A nanobody against a bacterial RNase H type-1 domain

The target is an RNase H type-1 domain-containing protein from Bacteria, and the sequence shown may be one domain of it. Domains of this family cut the RNA strand of RNA-DNA hybrids. The binder is a nanobody, a single antibody domain that reaches its target mainly through three loops, CDR1, CDR2 and CDR3. Residues are numbered sequentially along each chain shown, not by an antibody scheme.

Target sequence: MKQLFINTDGGSRGNPGPAAIGVAFFDETEKVLRTHKSKIGVGTNNEAEYQAIIEALKILNSGSIAGLGELVDSKIICRLDSLLVVEQVSGRWKIKQPHIAQFNIEIHRQLADLDLSVSFVHVPREQNKLADKLVNEALDGE
Starting nanobody: DVQLVESGGGLVQPGGSLRLSCAASESIFSGDDMAWYRQGPGEQRELVAVIFSDGETDYADSVKGRFTISRDNAKNMVYLLMSNLRPEDTAVYYCNRIRGSPWGQGTQVTVSS

The two are predicted to dock like this:
């Protein structure tokens, strides 16, 4: 596999409020390889966005993606619809909130364990529909 | 339906000031984290300032100390007070929640000598 795309989304109903995450993995042809959704308790929209990335990286580190072979030489592109989170995780925007900084530390710990090329890019919300749908399904109990 | 209306832009000399306003629908605003973005000619939209639902703020390094974001939750309004404007601040300015979409028309800010 030459490229792996990951779409992540996190959200809450209320800010803070009941929160959930959605993660979708795609091959280079945009074929869905795996999805994941989960409630994460009470949190803010921003906290949920970070937790979605952490979970996506944990799934990658576990090697549990069906149809995904050896990841050696694969480029991994994580797509988010929050420009703030993309800039913060990429190191271009300072993180002032200590608990968000702790999530960012965990992201980079997971990245170090992968030893793979991972980049984070911003995409319009319309290009993150599956991840958004997964968040809503988790919040709705589906 | 129109869900975001930016206003307050204009032509200003370097060192000048402008105050941008954003009227957002309740379905967009709704206690969410809000931001101002800008897009220069031929450039990608970039994040300028954020204001979280708890009132905490943060700014791009390029505008820190010159711009102030604020919000009026009762009126579903977000503001950007821009001072000591520079030619590189020339852009269309947009407001939105941090997760974007839908987008308003924006308001043009032009800083020229």
């Amino acid at each position: 596999m030459k490229q792996l795309f990951i779409n992540t989304d996190g959200g809450s109903r209320g800010n803070p409020g009941p929160a959930a995450i959605g993660v979708a993995f795609f091959d280079e042809t945009e074929k869905v390889l795996r999805t994941h959704k989960s409630k994460i308790g009470v949190g803010t929209n921003n906290e949920a966005e970070y937790q979605a990335i952490i979970e996506a990286l944990k799934i990658l580190n576990s090697g549990s993606i069906a149809g995904l072979g050896e990841l050696v030489d694969s480029k991994i592109i994580c797509r988010l619809d929050s420009l703030l989170v993309v800039e913060q995780v990429s190191g271009r925007w300072k993180i002032k909130q200590p608990h968000i900084a702790q999530f960012n530390i965990e992201i980079h710990r997971q990245l170090a364990d992968l030893d793979l090329s991972v980049s984070f890019v911003h995409v319009p919300r319309e290009q993150n529909k599956l991840a958004d749908k997964l968040v809503n399904e988790a919040l709705d109990g589906e | 339906d129109v869900q975001l209306v930016e206003s307050g832009g204009g032509l200003v000399q370097p060192g000048g000031s402008l105050r941008l306003s954003c009227a957002a629908s309740e379905s967009i605003f709704s206690g969410d984290d809000m931001a101002w973005y800008r897009q220069g000619p031929g450039e990608q939209r970039e994040l300028v300032a954020v204001i979280f639902s708890d009132g905490e703020t943060d700014y791009a390094d390029s505008v820190k100390g010159r711009f102030t974001i604020s919000r009026d939750n009762a009126k579903n309004m977000v503001y950007l007070l821009m001072s000591n404007l520079r030619p590189e601040d020339t852009a269309v300015y947009y407001c939105n929640r941090i997760r974007g979409s839908p987008w308003g028309q924006g308001t043009q800010v032009t800083v020229s000598s």

The site on the target mixes greasy and polar surface. L83 and L84 sit on a helix, and W93 lies in a nearby loop; together they form the hydrophobic part. Around them are polar and charged residues, including N15, K96 and R125 in loops and G10 in a strand. In the starting design, the binder's Y37, L47, F52 and I98 rest on the leucines, while D58 and A60 lie against W93. CDR1 and S53 reach toward N15 and N45, and the CDR3 residues R97, R99 and S101 sit near R125.

Structures and outcomes alike are computed: a model predicts each complex and scores its interface, and nothing here is measured. Each mutant is compared with the best design so far, called the baseline.

1. Q: What happens when S53V replaces a small polar residue in CDR2 with a small greasy one? In the baseline, the S53 side chain hydrogen-bonds to the backbone of the target's N15.
A: Computed binding hardly moves, and the starting design remains the baseline. V53 only grazes N15, and the hydrogen bond is gone. Elsewhere, the binder's R99 gains a backbone hydrogen bond to R125, while S101 loses its contact with that residue. The likely reading is that the serine's hydrogen bond contributes little to the prediction.

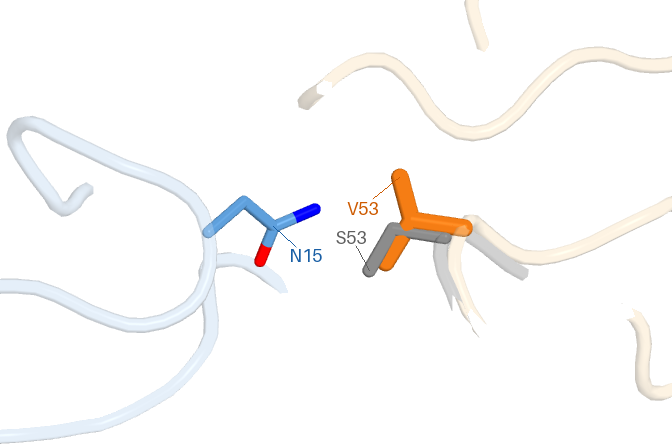
S53V in close-up, with the old side chain in gray, the new one in orange and the target's N15 in blue. These views use one predicted model apiece and draw its polar contacts as dashes; the description keeps to bonds found in a majority of the models.

2. Q: What does the double mutant F52A+G100L do? F52, in CDR2, lies against the target's L84, and G100, in CDR3, makes only slight contact with R125.
A: The pair is predicted to destabilize the complex strongly, so the baseline is unchanged. The model finds no placement it trusts, which leaves no new contacts to read. Alanine is much smaller than phenylalanine, so lost hydrophobic cover over L84 may be part of the cause, but the two substitutions arrive together and neither can be blamed alone.

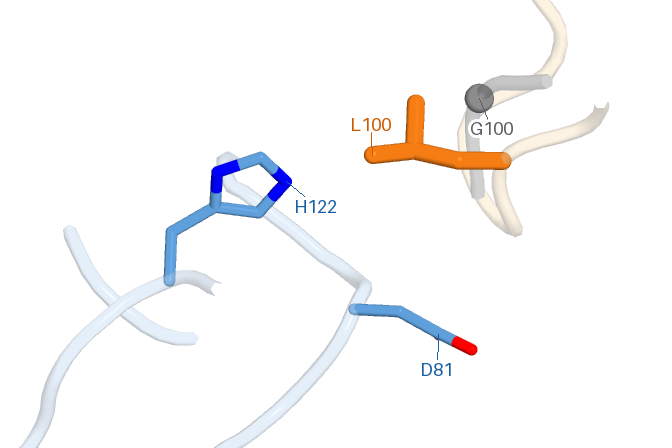
G100L in close-up, with the target's D81 and H122.

3. Q: Can an acid take the place of the glycine in CDR3? The mutant is G100E, at the position where G100 has only a faint contact with the target's R125.
A: Computed binding goes up, and G100E is carried forward as the new baseline. E100 now rests against D81 and H122 and hydrogen-bonds to H122. Nearby, R99 forms a salt bridge with D132, and D58 forms one with K96. A polar, negatively charged side chain plausibly suits a histidine, though D81 is also an acid and probably not an ideal neighbor.

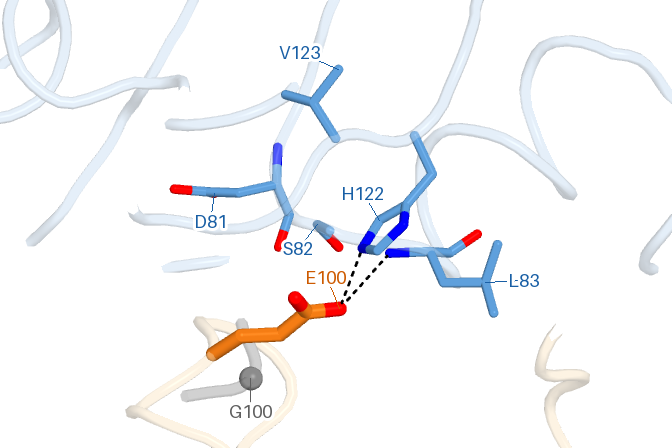
G100E in close-up, with the target's D81, S82, L83, H122 and V123.

4. Q: Does position 100 need an acid, or will another polar side chain serve? E100H swaps the glutamate, which touches D81 and hydrogen-bonds to H122, for a histidine.
A: Computed binding goes down, and E100 stays in the baseline. H100 still touches H122 and hydrogen-bonds to it, but its contact with D81 is gone, as is the salt bridge between the binder's D58 and K96. Since the hydrogen bond survives, the missing negative charge is a reasonable suspect.

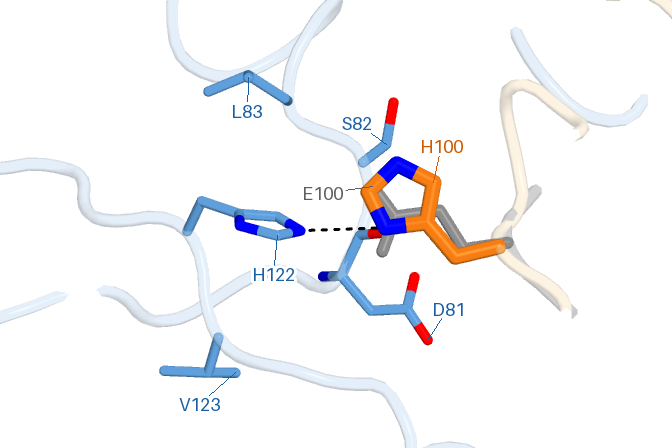
E100H in close-up, with the target's D81, S82, L83, H122 and V123.

5. Q: Is an aromatic ring required at position 52? F52L keeps the residue greasy but removes the ring that lies against the target's L84.
A: The prediction shows no real change, so the baseline keeps F52. L52 turns up against Q97 instead of L84, while the binder's V50 now covers L84 and W93 and L47 reaches L83. A60 loses its contact with W93. Neighboring hydrophobic residues probably make up for what the ring gave.

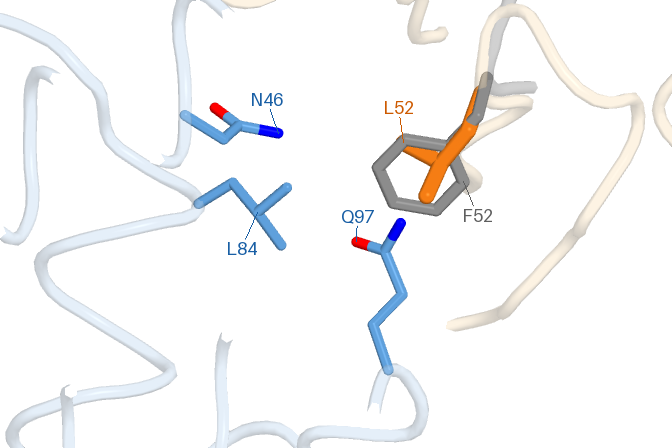
F52L in close-up, with the target's N46, L84 and Q97.

6. Q: How does the double mutant D32S+S53I fare? In this baseline, D32 in CDR1 and S53 in CDR2 both make only marginal contact with the target's N15.
A: Computed binding falls steeply, and the mutant is dropped. No trustworthy placement emerges, so there are no contacts to compare. The old contacts are too weak to explain so large a loss, and nothing here separates the effect of S32 from that of I53.

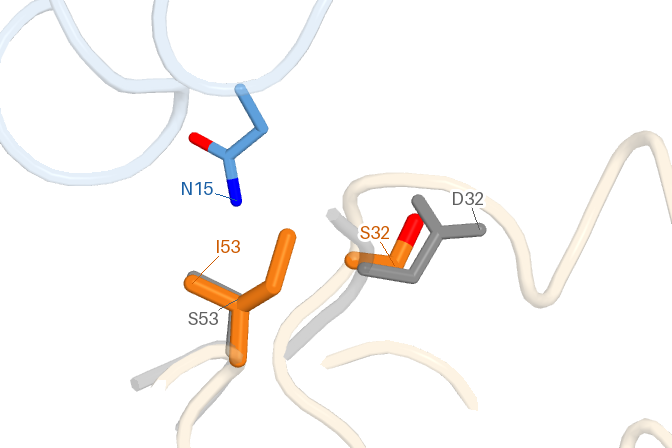
S53I and D32S in close-up, laid onto the earlier design's pose, with the target's N15.

7. Q: What if position 100 turns greasy? E100V removes the charge from the side chain that touches D81 and hydrogen-bonds to H122.
A: The mutant is predicted to destabilize the complex by a wide margin, and E100 is retained. V100 still lies against H122, and its backbone bonds to the backbone of D81, but the side chain's hydrogen bond to H122 is lost. R99 picks up a salt bridge with E49, which does not rescue the design. Valine cannot offer the polar, charged group that glutamate does, and that probably matters beside a histidine.

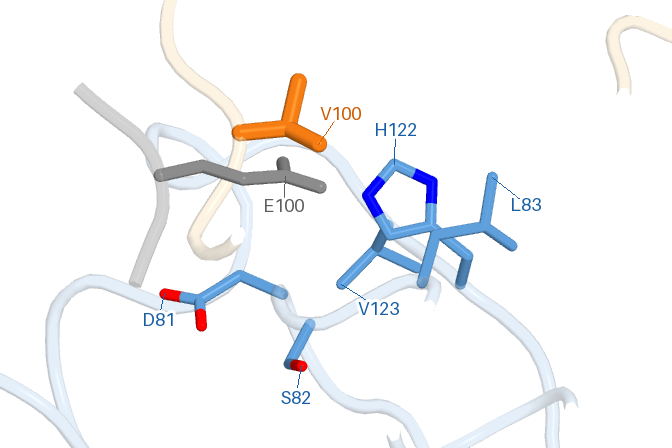
E100V in close-up, with the target's D81, S82, L83, H122 and V123.

8. Q: What comes of two conservative changes made together, D58N+R99K? D58, in CDR2, lies against W93 and K96, hydrogen-bonds to W93 and forms a salt bridge with K96. R99, in CDR3, forms salt bridges with D9 and D132, hydrogen-bonds to the backbone of G10 and touches G11 and N45.
A: Computed binding goes up, and both substitutions enter the new baseline. N58 keeps its contact with W93 and K96 and hydrogen-bonds to the backbone of K94, while K99 keeps a salt bridge with D9 alone. The binder's V50 also gains W93. On paper more contacts disappear than appear, so the contacts do not explain the gain, nor do they show which substitution earns it.

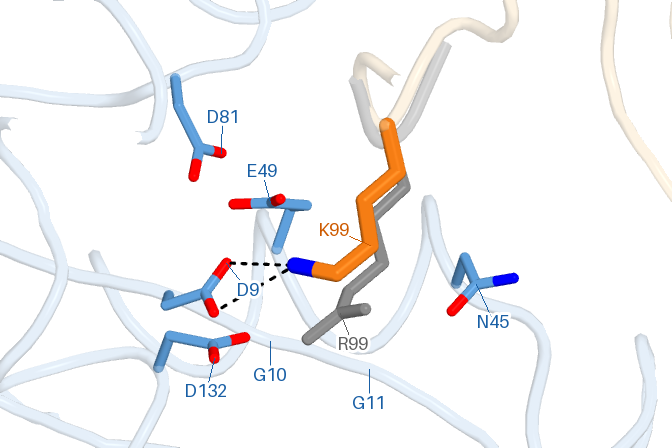
R99K in close-up, with the target's D9, G10, G11, N45, E49, D81 and D132.

9. Q: Does slightly more bulk help in the greasy patch? V50I enlarges a CDR2 side chain that rests on the target's L84 and W93.
A: The complex is predicted to be strongly destabilized, and the baseline keeps V50. The model no longer settles on a reliable placement, so no contacts can be compared. The two residues are equally greasy, so size is the likelier issue: the space around V50 may be too tight for isoleucine.

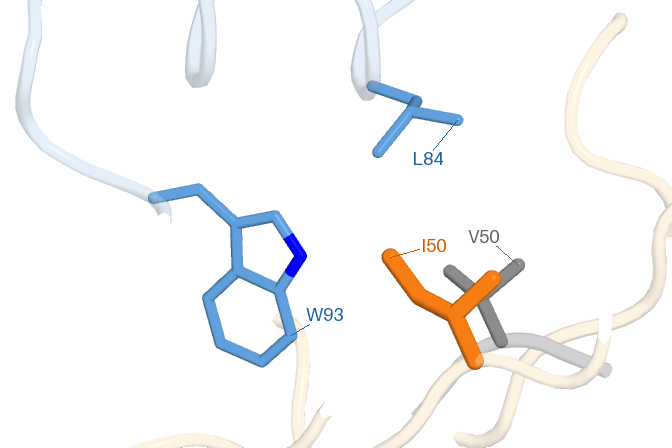
V50I in close-up, with the target's L84 and W93.

10. Q: Can a residue without a steady contact still matter? D54N changes an acid in CDR2 to its neutral amide, at a position that has no lasting contact with the target.
A: This mutant is predicted to stabilize the complex, and N54 joins the baseline. The new side chain only brushes Q97, but the nearby E56 now hydrogen-bonds to that same residue. Removing one of two neighboring acids may leave E56 freer to make this bond, although such modest contacts explain the gain only in part.

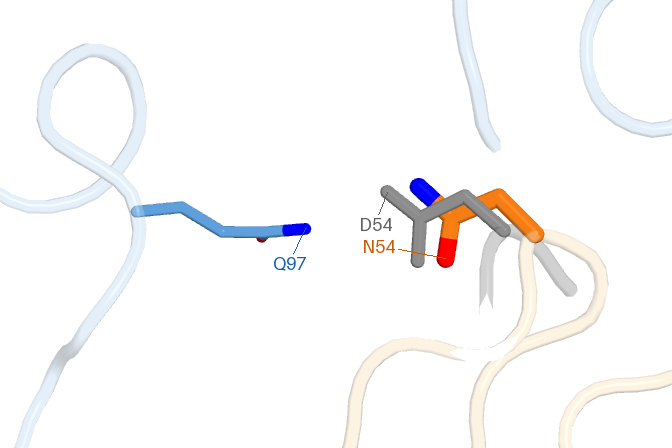
D54N in close-up, with the target's Q97.

11. Q: Does S53V behave differently in this improved background? S53 again hydrogen-bonds through its side chain to the backbone of N15.
A: Computed binding stays level, and serine remains in the baseline. V53 settles against N15 without the hydrogen bond, and K99 loses a salt bridge with D81. As a small side chain, valine probably trades a polar contact for a greasy one of similar worth.

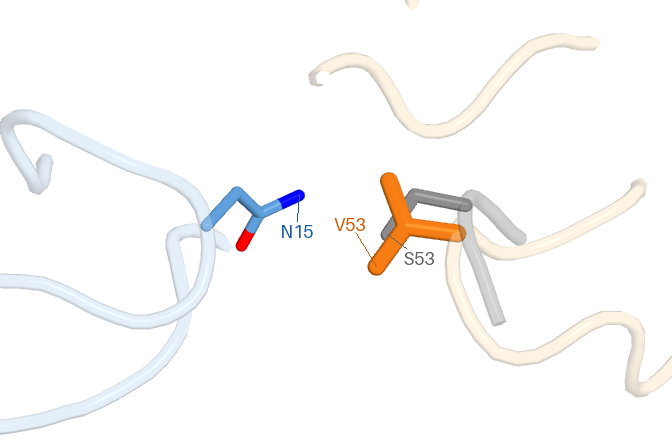
S53V in close-up, with the target's N15.

12. Q: Does the charge on D32 count for anything? D32N neutralizes a CDR1 acid that has no steady contact with the target in this baseline.
A: The prediction is essentially flat, and D32 stays. N32 comes just within reach of N45 and gains little else. A charge with no steady partner probably has little to lose when it is removed.

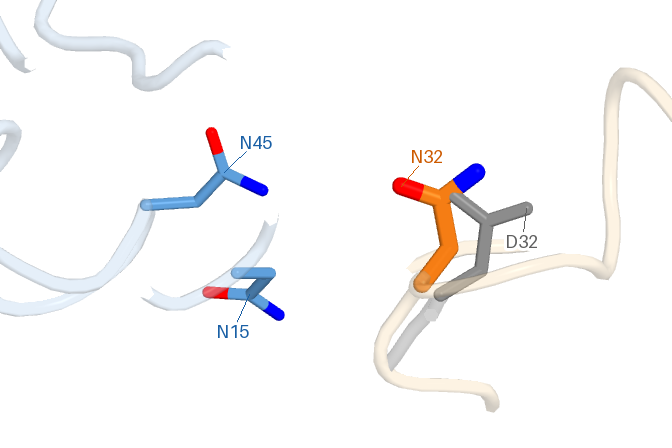
D32N in close-up, with the target's N15 and N45.

13. Q: Could a large aromatic side chain replace the acid at position 100? E100Y removes the glutamate that hydrogen-bonds to the target's H122.
A: Computed binding goes down, and E100 holds its place in the baseline. Y100 makes only a light contact with R125 and none with H122. Tyrosine is polar at its tip but normally uncharged, so it probably makes a poor stand-in for an acid here.

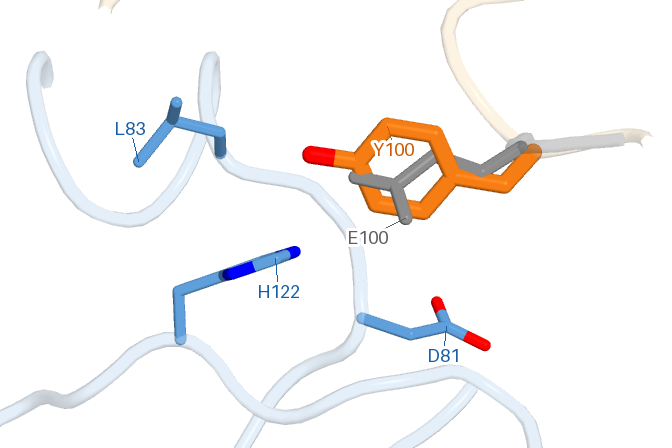
E100Y in close-up, with the target's D81, L83 and H122.

14. Q: What does more positively charged bulk do? G31R+K99R alters CDR1 and CDR3 together. The backbone of G31 hydrogen-bonds to N15, and K99 forms salt bridges with D9, E49 and D81.
A: Computed binding drops sharply, and the baseline does not change. No dependable placement is found, so the new contacts are unknown. Arginine is far larger than glycine and may crowd the surface near N15, but the paired change leaves that unproven. Arginine at 99 is also part of the starting design, so it is not ruled out in itself.

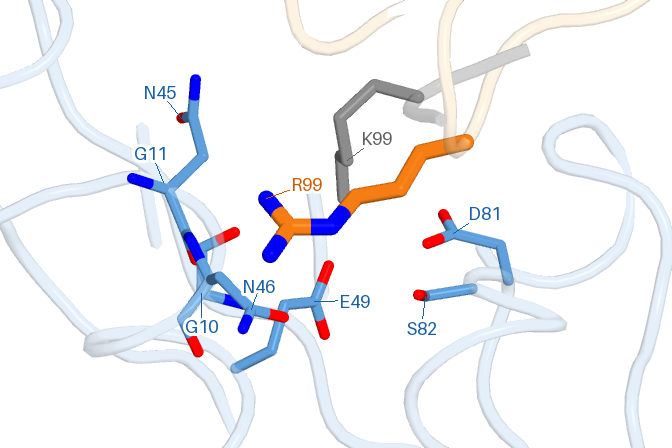
K99R in close-up, laid onto the earlier design's pose, with the target's G10, G11, N45, N46, E49, D81 and S82.

15. Q: What if the greasy and acidic residues of CDR3 change character together? In I98D+E100L, I98 gives up its place against the target's L84, and E100 gives up its hydrogen bond to H122.
A: The pair is predicted to destabilize the complex severely, and it is not kept. D98 hydrogen-bonds to S82, while L100 has only passing contact with D81, H122 and R125. Each new side chain seems mismatched to its surroundings, an acid near a leucine and a leucine near polar groups, but their separate shares cannot be told apart.

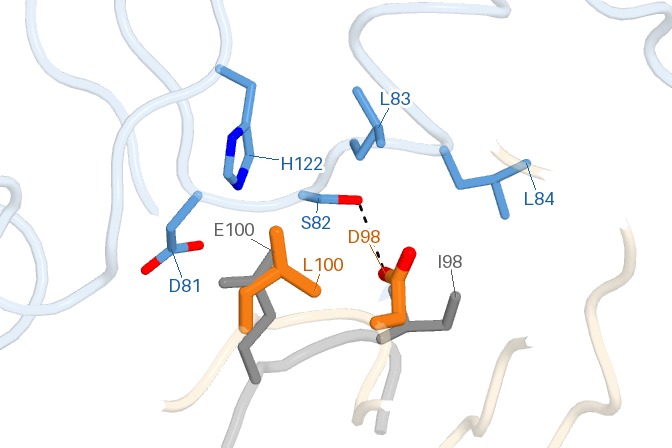
I98D and E100L in close-up, with the target's D81, S82, L83, L84 and H122.

16. Q: Can the charge at position 56 be reversed? E56R+R97Y replaces the CDR2 glutamate that hydrogen-bonds to Q97, along with a CDR3 arginine that has no steady contact with the target.
A: Computed binding goes down, and both original residues stay in the baseline. R56 merely skims Q97, and Y97 has no lasting contact, just like the arginine before it. The lost hydrogen bond to Q97 is a plausible cause, but R97Y cannot be excluded.

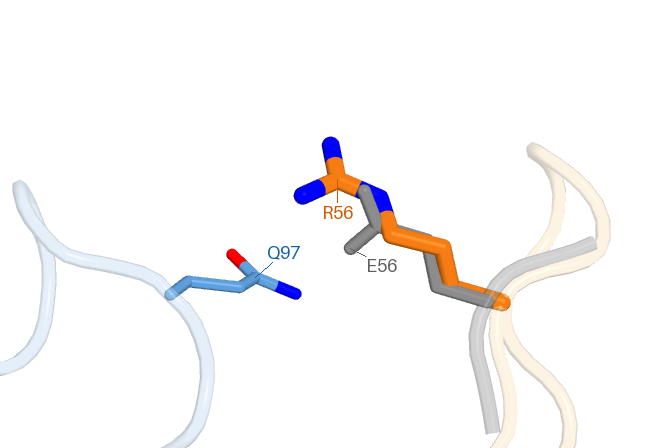
E56R in close-up, with the target's Q97.

17. Q: If a ring is acceptable at position 52, is a bigger one better? F52W enlarges the aromatic side chain that lies against L84.
A: Computed binding falls heavily, and F52 remains. W52 rests on Q97 instead of L84, E56 loses its hydrogen bond to Q97, and K99 loses its salt bridge with D81. New contacts to L83 from L47 and E100 do not make up for this. Tryptophan's extra size probably disturbs its neighbors, since the smaller leucine also shifts to Q97 without such a loss.

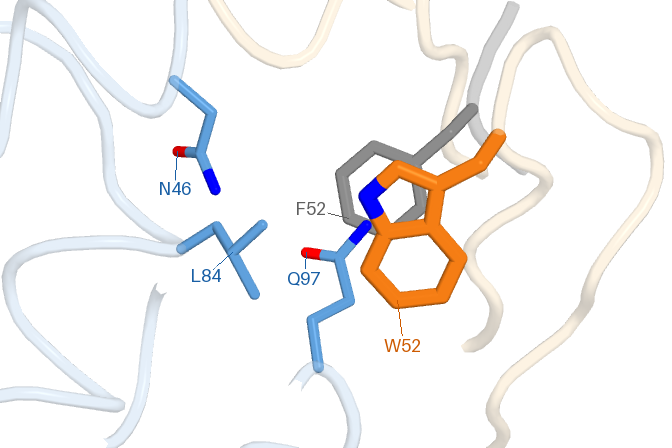
F52W in close-up, with the target's N46, L84 and Q97.

18. Q: What happens when the charge at position 99 is inverted? K99E puts an acid where the lysine forms salt bridges with D9, E49 and D81.
A: Computed binding goes down, and K99 stays in the baseline. E99 lies against N45 and has no salt bridge, although E100 gains a contact with H122. An acid facing a cluster of acids should meet repulsion where lysine finds attraction.

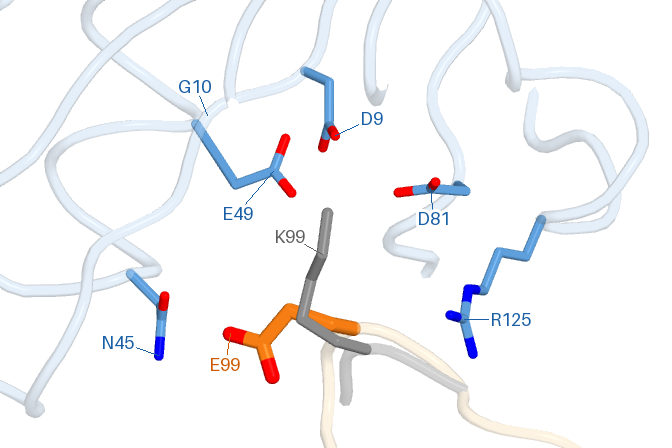
K99E in close-up, with the target's D9, G10, N45, E49, D81 and R125.

The overall best design is therefore the baseline that carries G100E, D58N, R99K and D54N. Its computed binding is far above that of the starting nanobody, and the model is confident in its predicted interface. Whether it binds in reality is unknown.

Best design: DVQLVESGGGLVQPGGSLRLSCAASESIFSGDDMAWYRQGPGEQRELVAVIFSNGETNYADSVKGRFTISRDNAKNMVYLLMSNLRPEDTAVYYCNRIKESPWGQGTQVTVSS

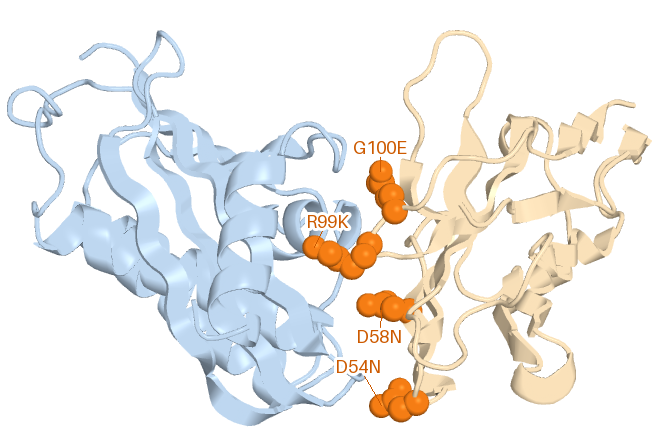
The whole final complex, with the target in pale blue, the binder in pale orange and the side chains that differ from the start shown as orange spheres.

What does this target want from a binder? The predictions favor a greasy center with carefully placed charges around it.

At the center, L83, L84 and W93 call for hydrophobic side chains of the right size. The binder's Y37, L47, V50, F52, A60 and I98 supply them. Position 52 accepts phenylalanine or leucine, but tryptophan is predicted to be much worse. Position 50 favors valine over the slightly larger isoleucine. An acid at 98 looks unwise, though it is seen only alongside E100L.

In CDR3, position 100 favors glutamate near H122. Glycine, histidine, tyrosine and valine all compute as weaker there, and leucine appears only in pairs that fail. Position 99 faces the acids D9, E49 and D81 and favors a positive charge; glutamate lowers the prediction. Whether lysine beats arginine is unsettled, because that exchange comes with D58N.

In CDR2, asparagine is favored over aspartate at 54. Asparagine at 58 suits the surface formed by W93, K94 and K96, but its own share of the gain is unknown. Glutamate at 56 is worth keeping for its hydrogen bond to Q97, with the caution that its replacement is tested only together with R97Y.

Around N15 there is more freedom. Serine and valine at 53 compute as equals, as do aspartate and asparagine at 32. The paired failures of D32S+S53I and G31R+K99R advise care with bulk in this region without showing which residue is at fault. Above all, the predictions advise against oversized side chains in the greasy center, acids facing the target's acidic cluster, and loss of the negative charge beside H122.